# Nanobody mutations against a discoidin domain-containing protein

Our target was a discoidin domain-containing protein from Pseudomonadota.

Target sequence: MIIDGDLMFSDKQDVSATGYSSNTVEIHPNLSPAGLDMAVQIVVRSASSEAATLTVELETSSDNTAWAKVAGVAKPSGEAVFSLSLNNVAGLRKYLRLRYVVSGAFNIMSMLVAGSGFSSAARVGNLPARGQE

Starting nanobody, numbered sequentially along its chain: QVQLVESGGGLVQAGGSLRLSCTASGRTSSIKVMAWFRQAPGKERDRVSAILFSIDYTWYHDSVKGRFTISRDNAKNTVYLQMNSLKPEDTAVYYCAASRSNDFSFESRYDYWGQGTQVTVSS

Co-folded model of the target and the binder:
């Protein structure tokens, strides 16, 4: 699997108020063959405090204008890396985006990943450009 | 309980290189993050680099990007810091630290600390 900018929702995005990922991700017809696990991989690179909270909501759209929420995950306390599995998410359309619901401020890297099985610890591909901050 | 032992510090001329090692022993399977911190005389301790084991995500302080590289040897429970193009301002005691949580941003999240190894960069 290739990890590049076309699969990134956020590339080191500063999120200081509830809002959307800077990018949308288009699901390519062959990105999710039947039986492959898919997830949104989230890396919190910094947070304003340990008390700050983040919930990541997945939204989908057929036309990039009308969006519906289809899934969400709260950032676990003490975890800078977590994921939102798409395996049981019904109703995915051509376009995806994330909504970040925050108390406090965060710097976020997030991307769509696919592979044969993974967990919140993310077994799939490398993050873009190792060592970038 | 986890114990961390640093090695590889020393005296080096500016422009030179050193490789620090940190070997973990004990209940190492609980460790999710290892990091290098440094503290110069009279300064607060700063995070230099970190590695998240779950996805091999590496983080670097801006002052060391492009010069320092963190890596690990999982078979030896060892993390390395390759320090190239050293400058006098890199002079500090370097500490290895480890966390049982993936939250590498806060010093308070590091459960285990080594005793430190001195790095001195002369001009």
């Amino acid at each position: 699997m290739i990890i590049d900018g076309d699969l990134m929702f956020s590339d080191k995005q500063d999120v200081s108020a509830t809002g959307y990922s800077s990018n949308t991700v288009e699901i390519h017809p062959n990105l999710s063959p039947a039986g492959l696990d898919m997830a949104v991989q989230i890396v919190v690179r910094s947070a304003s405090s340990e008390a700050a909270t983040l919930t990541v909501e997945l939204e989908t759209s057929s036309d990039n204008t009308a969006w519906a929420k289809v899934a969400g995950v709260a950032k676990p306390s003490g975890e800078a890396v977590f994921s939102l599995s798409l395996n049981n998410v019904a109703g995915l359309r051509k376009y995806l985006r994330l909504r970040y619901v925050v108390s406090g401020a965060f710097n976020i890297m997030s991307m769509l990943v696919a592979g044969s099985g993974f967990s919140s610890a993310a077994r799939v591909g490398n993050l873009p450009a190792r060592g970038q901050e | 309980q986890v114990q961390l032992v640093e090695s590889g510090g020393g005296l080096v001329q500016a422009g030179g290189s050193l490789r620090l090692s940190c070997t973990a022993s004990g209940r190492t399977s609980s460790i999710k993050v290892m990091a290098w911190f440094r503290q110069a005389p009279g300064k607060e301790r700063d995070r230099v680099s970190a590695i998240l084991f779950s996805i091999d995500y590496t983080w670097y302080h801006d002052s060391v990007k492009g010069r320092f590289t963190i890596s690990r040897d999982n078979a030896k429970n060892t993390v390395y810091l390759q320090m190239n193009s050293l400058k006098p301002e890199d002079t500090a005691v370097y500490y290895c630290a480890a966390s049982r949580s993936n939250d590498f941003s806060f010093e308070s999240r590091y459960d285990y600390w080594g005793q430190g190894t001195q790095v001195t960069v002369s001009s």

The structures and binding effects described here all came from prediction, not measurement.

## Phe106Leu

We began in the nanobody's CDR3 loop, where Phe106Leu was predicted to bind worse than the starting design. Neither molecule could be placed reliably on the target, so we had no contacts to explain the difference. Phe106 stayed.

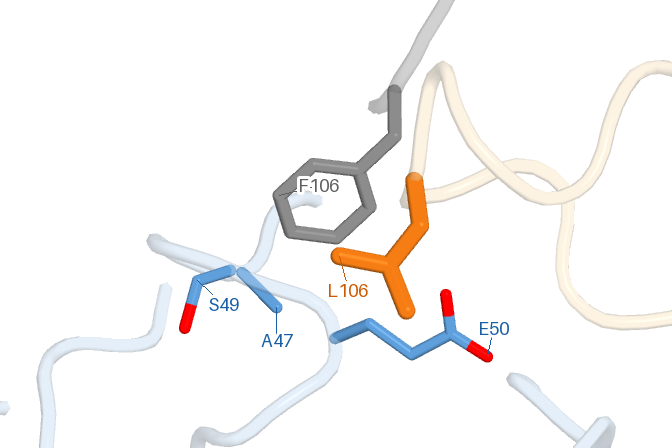
Phe106Leu near target Ala47, Ser49 and Glu50, with the old side chain gray, the new one orange and target residues blue, as in all the close-ups. Throughout, dashed lines are the polar contacts of just the one model drawn; a bond that most other predictions lack is treated as absent in the text.

## Ser105Phe

Next door, Ser105Phe probably raised affinity, according to the model. With serine the binding position had been uncertain, whereas the phenylalanine rested against Ser46 on a target strand. A broad, nonpolar ring may have given CDR3 a foothold, and we carried it forward.

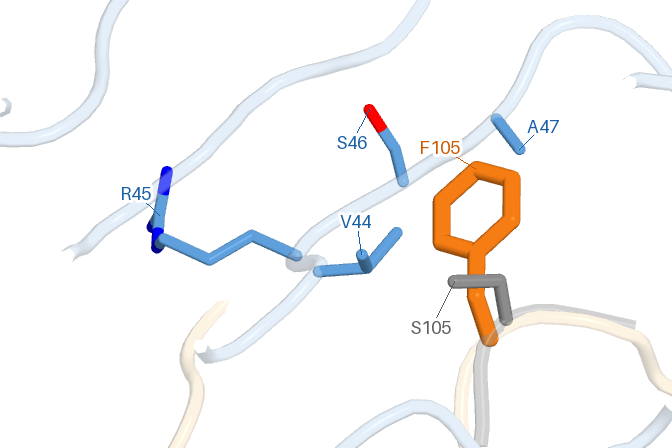
Ser105Phe with target Val44, Arg45, Ser46 and Ala47.

## Asp103Glu

With Asp103Glu, also in CDR3, the predicted interface was far better than that of the best design so far. Aspartate had leaned on the target's Gly78. Glutamate kept that contact, added Glu79 and Ala80, and formed a salt bridge with target Lys75. The charge was the same, so the extra methylene presumably supplied the reach.

The whole nanobody shifted too. Its Asn102 gained packing against target Ala80, and its Phe105 against Val44 and Arg45, while its Trp59 lost packing against Arg45, and its Phe104 against Ala80. The gain may therefore have gone beyond one salt bridge. Glu103 joined Phe105 in the design.

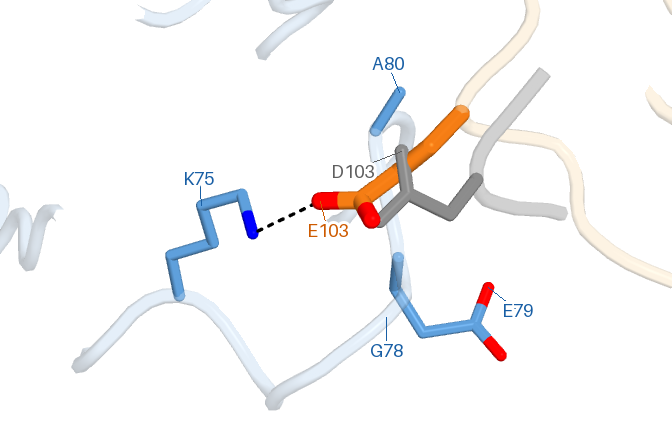
Asp103Glu with target Lys75, Gly78, Glu79 and Ala80.

## Phe106Asn

Next to the best design so far, Phe106Asn was predicted to bind far worse. The phenylalanine had been lying across target Ala47, Ser49 and Glu50, and with asparagine the model found no dependable placement. A small polar amide probably could not replace that broad contact, so we kept the ring.

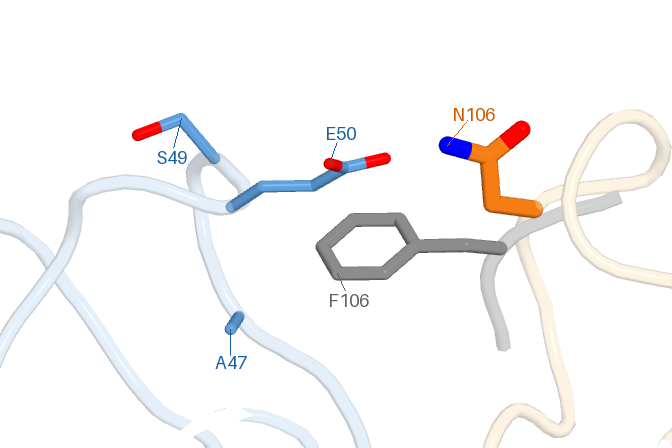
Phe106Asn laid onto the earlier design's pose, near target Ala47, Ser49 and Glu50.

## Ser54Met

Over in CDR2, Ser54Met probably left modelled affinity about where it was. Serine had grazed the target's Val81, and methionine brushed Ala121 and Gln132 instead. Trading one faint contact for others apparently bought nothing, and Ser54 remained.

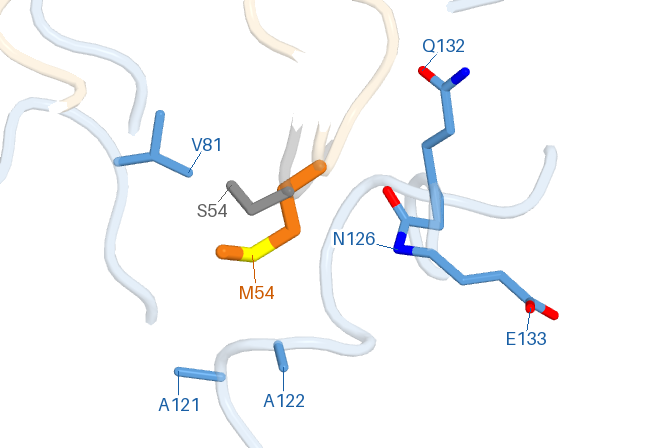
Ser54Met with target residues including Val81, Ala121 and Gln132.

## Trp59Leu

The computed interface for Trp59Leu, another CDR2 mutant, was far worse than that of the best design so far. Tryptophan had only skimmed target Arg45 and Glu133, and leucine actually sat more snugly against Arg45. Elsewhere, packing against target Ala80 passed from the nanobody's Glu103 to its Phe104. These contacts did not readily explain so large a loss, though the indole may have helped position the loops. We retained Trp59.

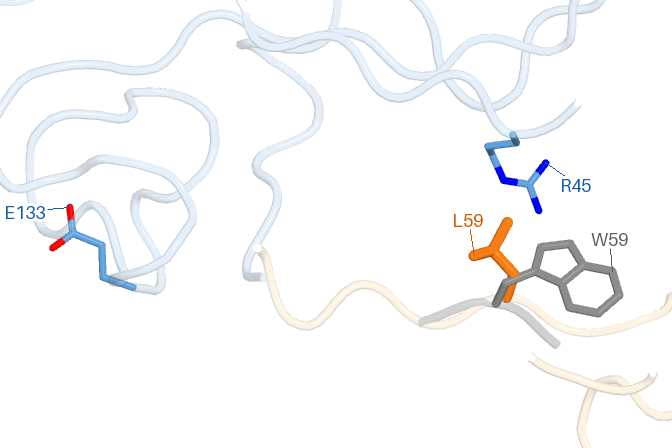
Trp59Leu with target Arg45 and Glu133.

## Phe106Ile

Back in CDR3, Phe106Ile was expected to bind far worse than the best design so far. Of the ring's target partners, Ala47, Ser49 and Glu50, isoleucine kept only a light touch on Glu50. The nanobody's Phe105 also lost its packing against target Ala80. Taken with leucine and asparagine, this suggested that the site needed a large, flat ring, and that being hydrophobic was not enough. Phe106 stayed.

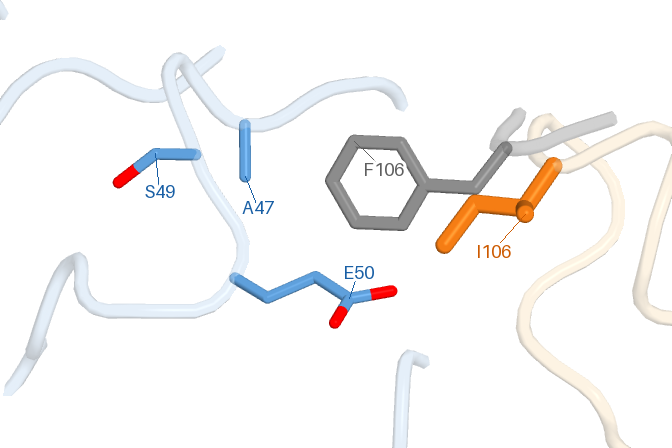
Phe106Ile with target Ala47, Ser49 and Glu50.

## Ile55Thr

In the model, the CDR2 mutation Ile55Thr probably lowered affinity. Isoleucine had nestled against the target's Val81, which threonine scarcely reached. A smaller, more polar side chain seemed a poorer partner for valine, and we kept Ile55.

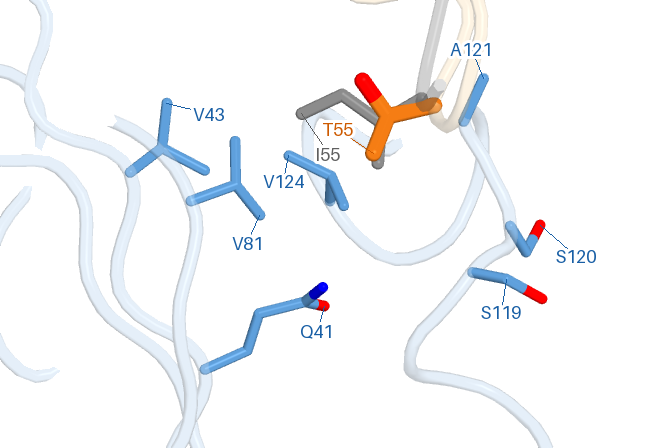
Ile55Thr with target residues including Gln41, Val43 and Val81.

## Arg109Lys

For Arg109Lys in the nanobody's CDR3, the predicted interface was about as good as that of the best design so far. Both side chains formed a salt bridge with target Glu50, so either positive group appeared to serve. With nothing gained, arginine stayed.

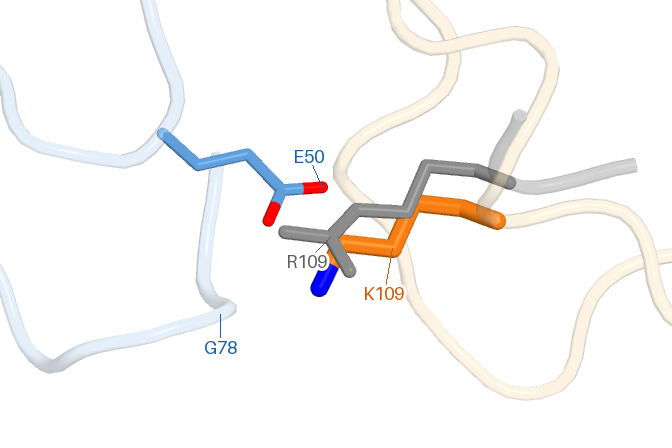
Arg109Lys with target Glu50 and Gly78.

## Tyr57Leu

Compared with the best design so far, the CDR2 mutant Tyr57Leu was predicted to bind about equally well. Tyrosine had contacted target Val43, Arg45, Met109 and Gly131, and had hydrogen-bonded to Arg45. Leucine merely brushed Val43 and Arg45, but the nanobody's Ile55 gained packing against Val43. Perhaps that compensated, or perhaps the tyrosine contributed less than its many contacts implied. We continued with Tyr57.

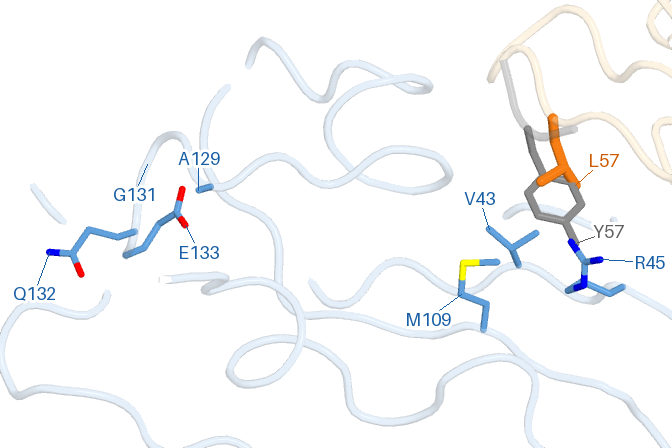
Tyr57Leu with target residues including Val43, Arg45, Met109 and Gly131.

## Ile55Leu

By the model's reckoning, Ile55Leu probably made little difference to affinity. Leucine preserved the packing against target Val81 and also reached Gln41. Set beside threonine, it suggested that nonpolar bulk mattered here more than exact branching. The mutation was not adopted.

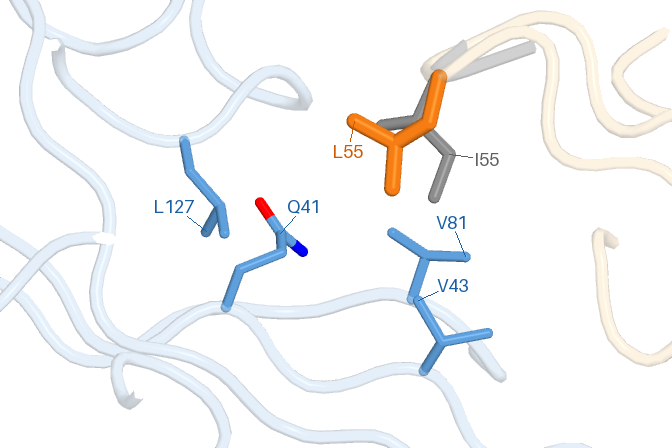
Ile55Leu with target Gln41, Val43, Val81 and Leu127.

## Asp56Glu

The modelled interface for Asp56Glu in CDR2 roughly matched that of the best design so far. Aspartate had glanced off target Asn126, and glutamate did the same with Gln132. Unlike at position 103, the longer acid found no salt bridge, which may be why it gained nothing. Asp56 remained.

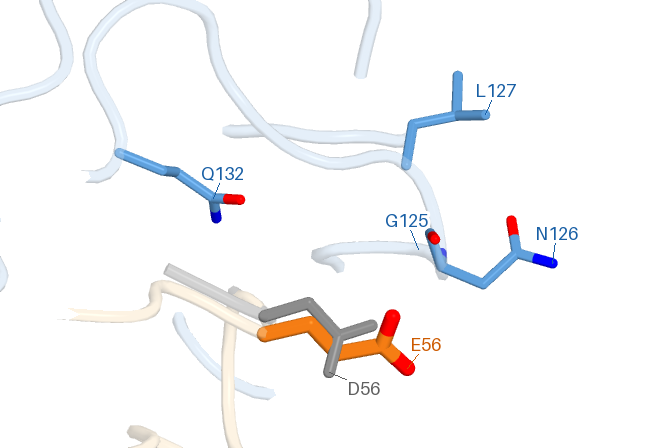
Asp56Glu with target Gly125, Asn126, Leu127 and Gln132.

## Glu103Asn

Against the best design so far, the CDR3 mutant Glu103Asn was predicted to bind far worse. The salt bridge to target Lys75 vanished, as did packing against Gly78 and Ala80, leaving only Glu79. The nanobody's Asn102 also lost packing against target Ala80, while its Phe104 gained it. Shorter and uncharged, asparagine apparently lacked both things that suited glutamate to the site, so we kept Glu103.

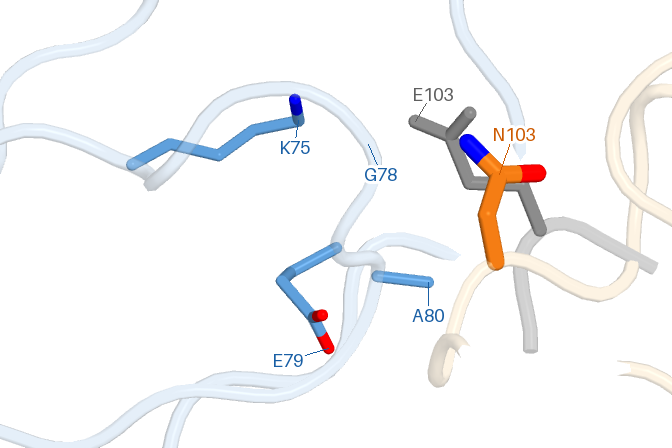
Glu103Asn with target Lys75, Gly78, Glu79 and Ala80.

## Glu103Lys

According to the model, Glu103Lys probably cut affinity sharply, and the complex no longer had a trustworthy arrangement. Lysine had length, but it would have brought a positive charge toward target Lys75, plausibly turning attraction into repulsion. Glutamate stayed.

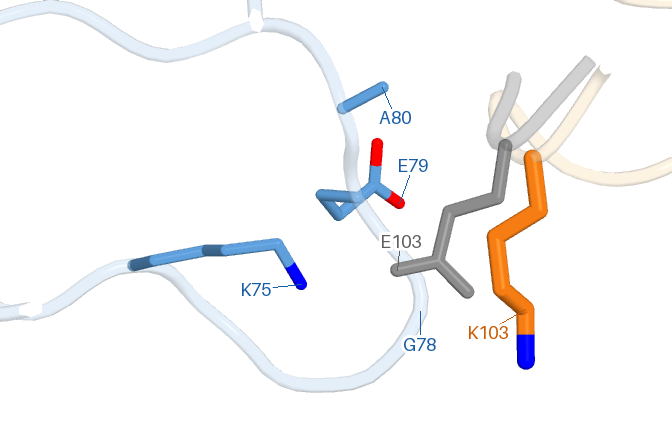
Glu103Lys laid onto the earlier design's pose, near target Lys75, Gly78, Glu79 and Ala80.

## Glu103Phe

With Glu103Phe, the computed interface was far poorer than that of the best design so far. Again the nanobody could not be positioned with confidence. A ring could not form the salt bridge to target Lys75, and its bulk evidently did not compensate. Everything tried here pointed to a need for both negative charge and reach, and Glu103 remained.

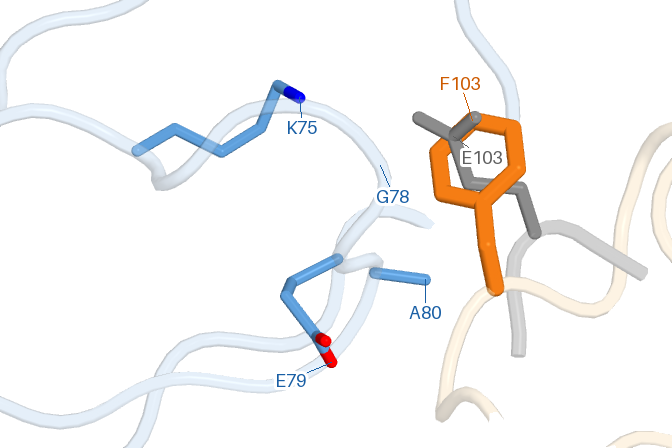
Glu103Phe with target Lys75, Gly78, Glu79 and Ala80.

## Asn102Tyr

One place earlier in CDR3, Asn102Tyr was expected to bind far worse than the best design so far. Asparagine had fitted against target Glu79, Ala80 and Val81, hydrogen-bonding to Glu79 and to the backbone of Ala80. Tyrosine left the binding position unresolved, possibly because its ring was too large for such close quarters. We did not keep it.

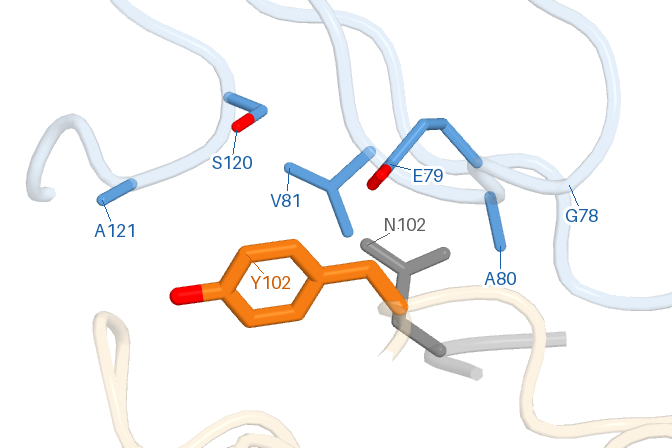
Asn102Tyr with target residues including Glu79, Ala80 and Val81.

## Asn102Thr

The model indicated that Asn102Thr probably increased affinity. Threonine preserved the hydrogen bonds to target Glu79 and the Ala80 backbone, and added one to the backbone of Val81, although it now packed only against Ala80. A compact polar side chain seemed well suited to this exposed backbone, and we adopted it.

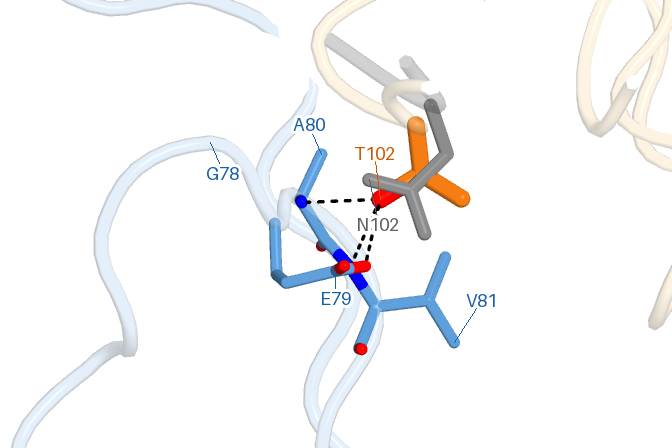
Asn102Thr with target Gly78, Glu79, Ala80 and Val81.

## What the target wanted

The best design overall was Asn102Thr/Asp103Glu/Ser105Phe. It had a confidently modelled interface and was predicted to bind far better than the starting nanobody.

Final sequence: QVQLVESGGGLVQAGGSLRLSCTASGRTSSIKVMAWFRQAPGKERDRVSAILFSIDYTWYHDSVKGRFTISRDNAKNTVYLQMNSLKPEDTAVYYCAASRSTEFFFESRYDYWGQGTQVTVSS

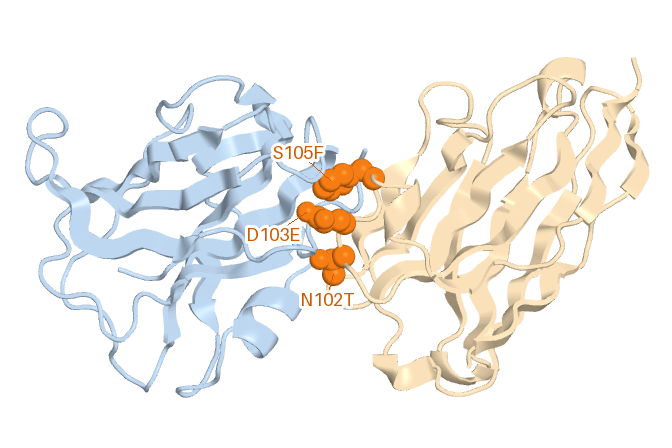
The whole final complex, with the target pale blue, the nanobody pale orange and the side chains that differ from the start as orange spheres.

The predictions favored an interface carried by CDR3. At nanobody position 102, they favored a small hydrogen-bonding residue against target Glu79 and the backbone of Ala80 and Val81. At 103, they favored glutamate, long enough to reach target Lys75. Phenylalanine did best at 105, over target Val44 through Ala47 and Ala80, and at 106, over Ala47, Ser49 and Glu50.

Around that core, the final model showed nanobody Lys32 in a salt bridge with target Glu79, and nanobody Ser101 and Ser108 hydrogen-bonded to the target's Gly78 backbone and Glu50, respectively. No mutant tested those residues.

In CDR2, the predictions favored isoleucine or leucine at 55, against target Val81, and keeping Trp59. Nanobody positions 54, 56, 57 and 109 each tolerated the one replacement tried. What the predictions argued against was a bulky ring at 102, a short, neutral or positive side chain at 103, a smaller polar residue at 55, and giving up the aromatic side chain at 59 or 106.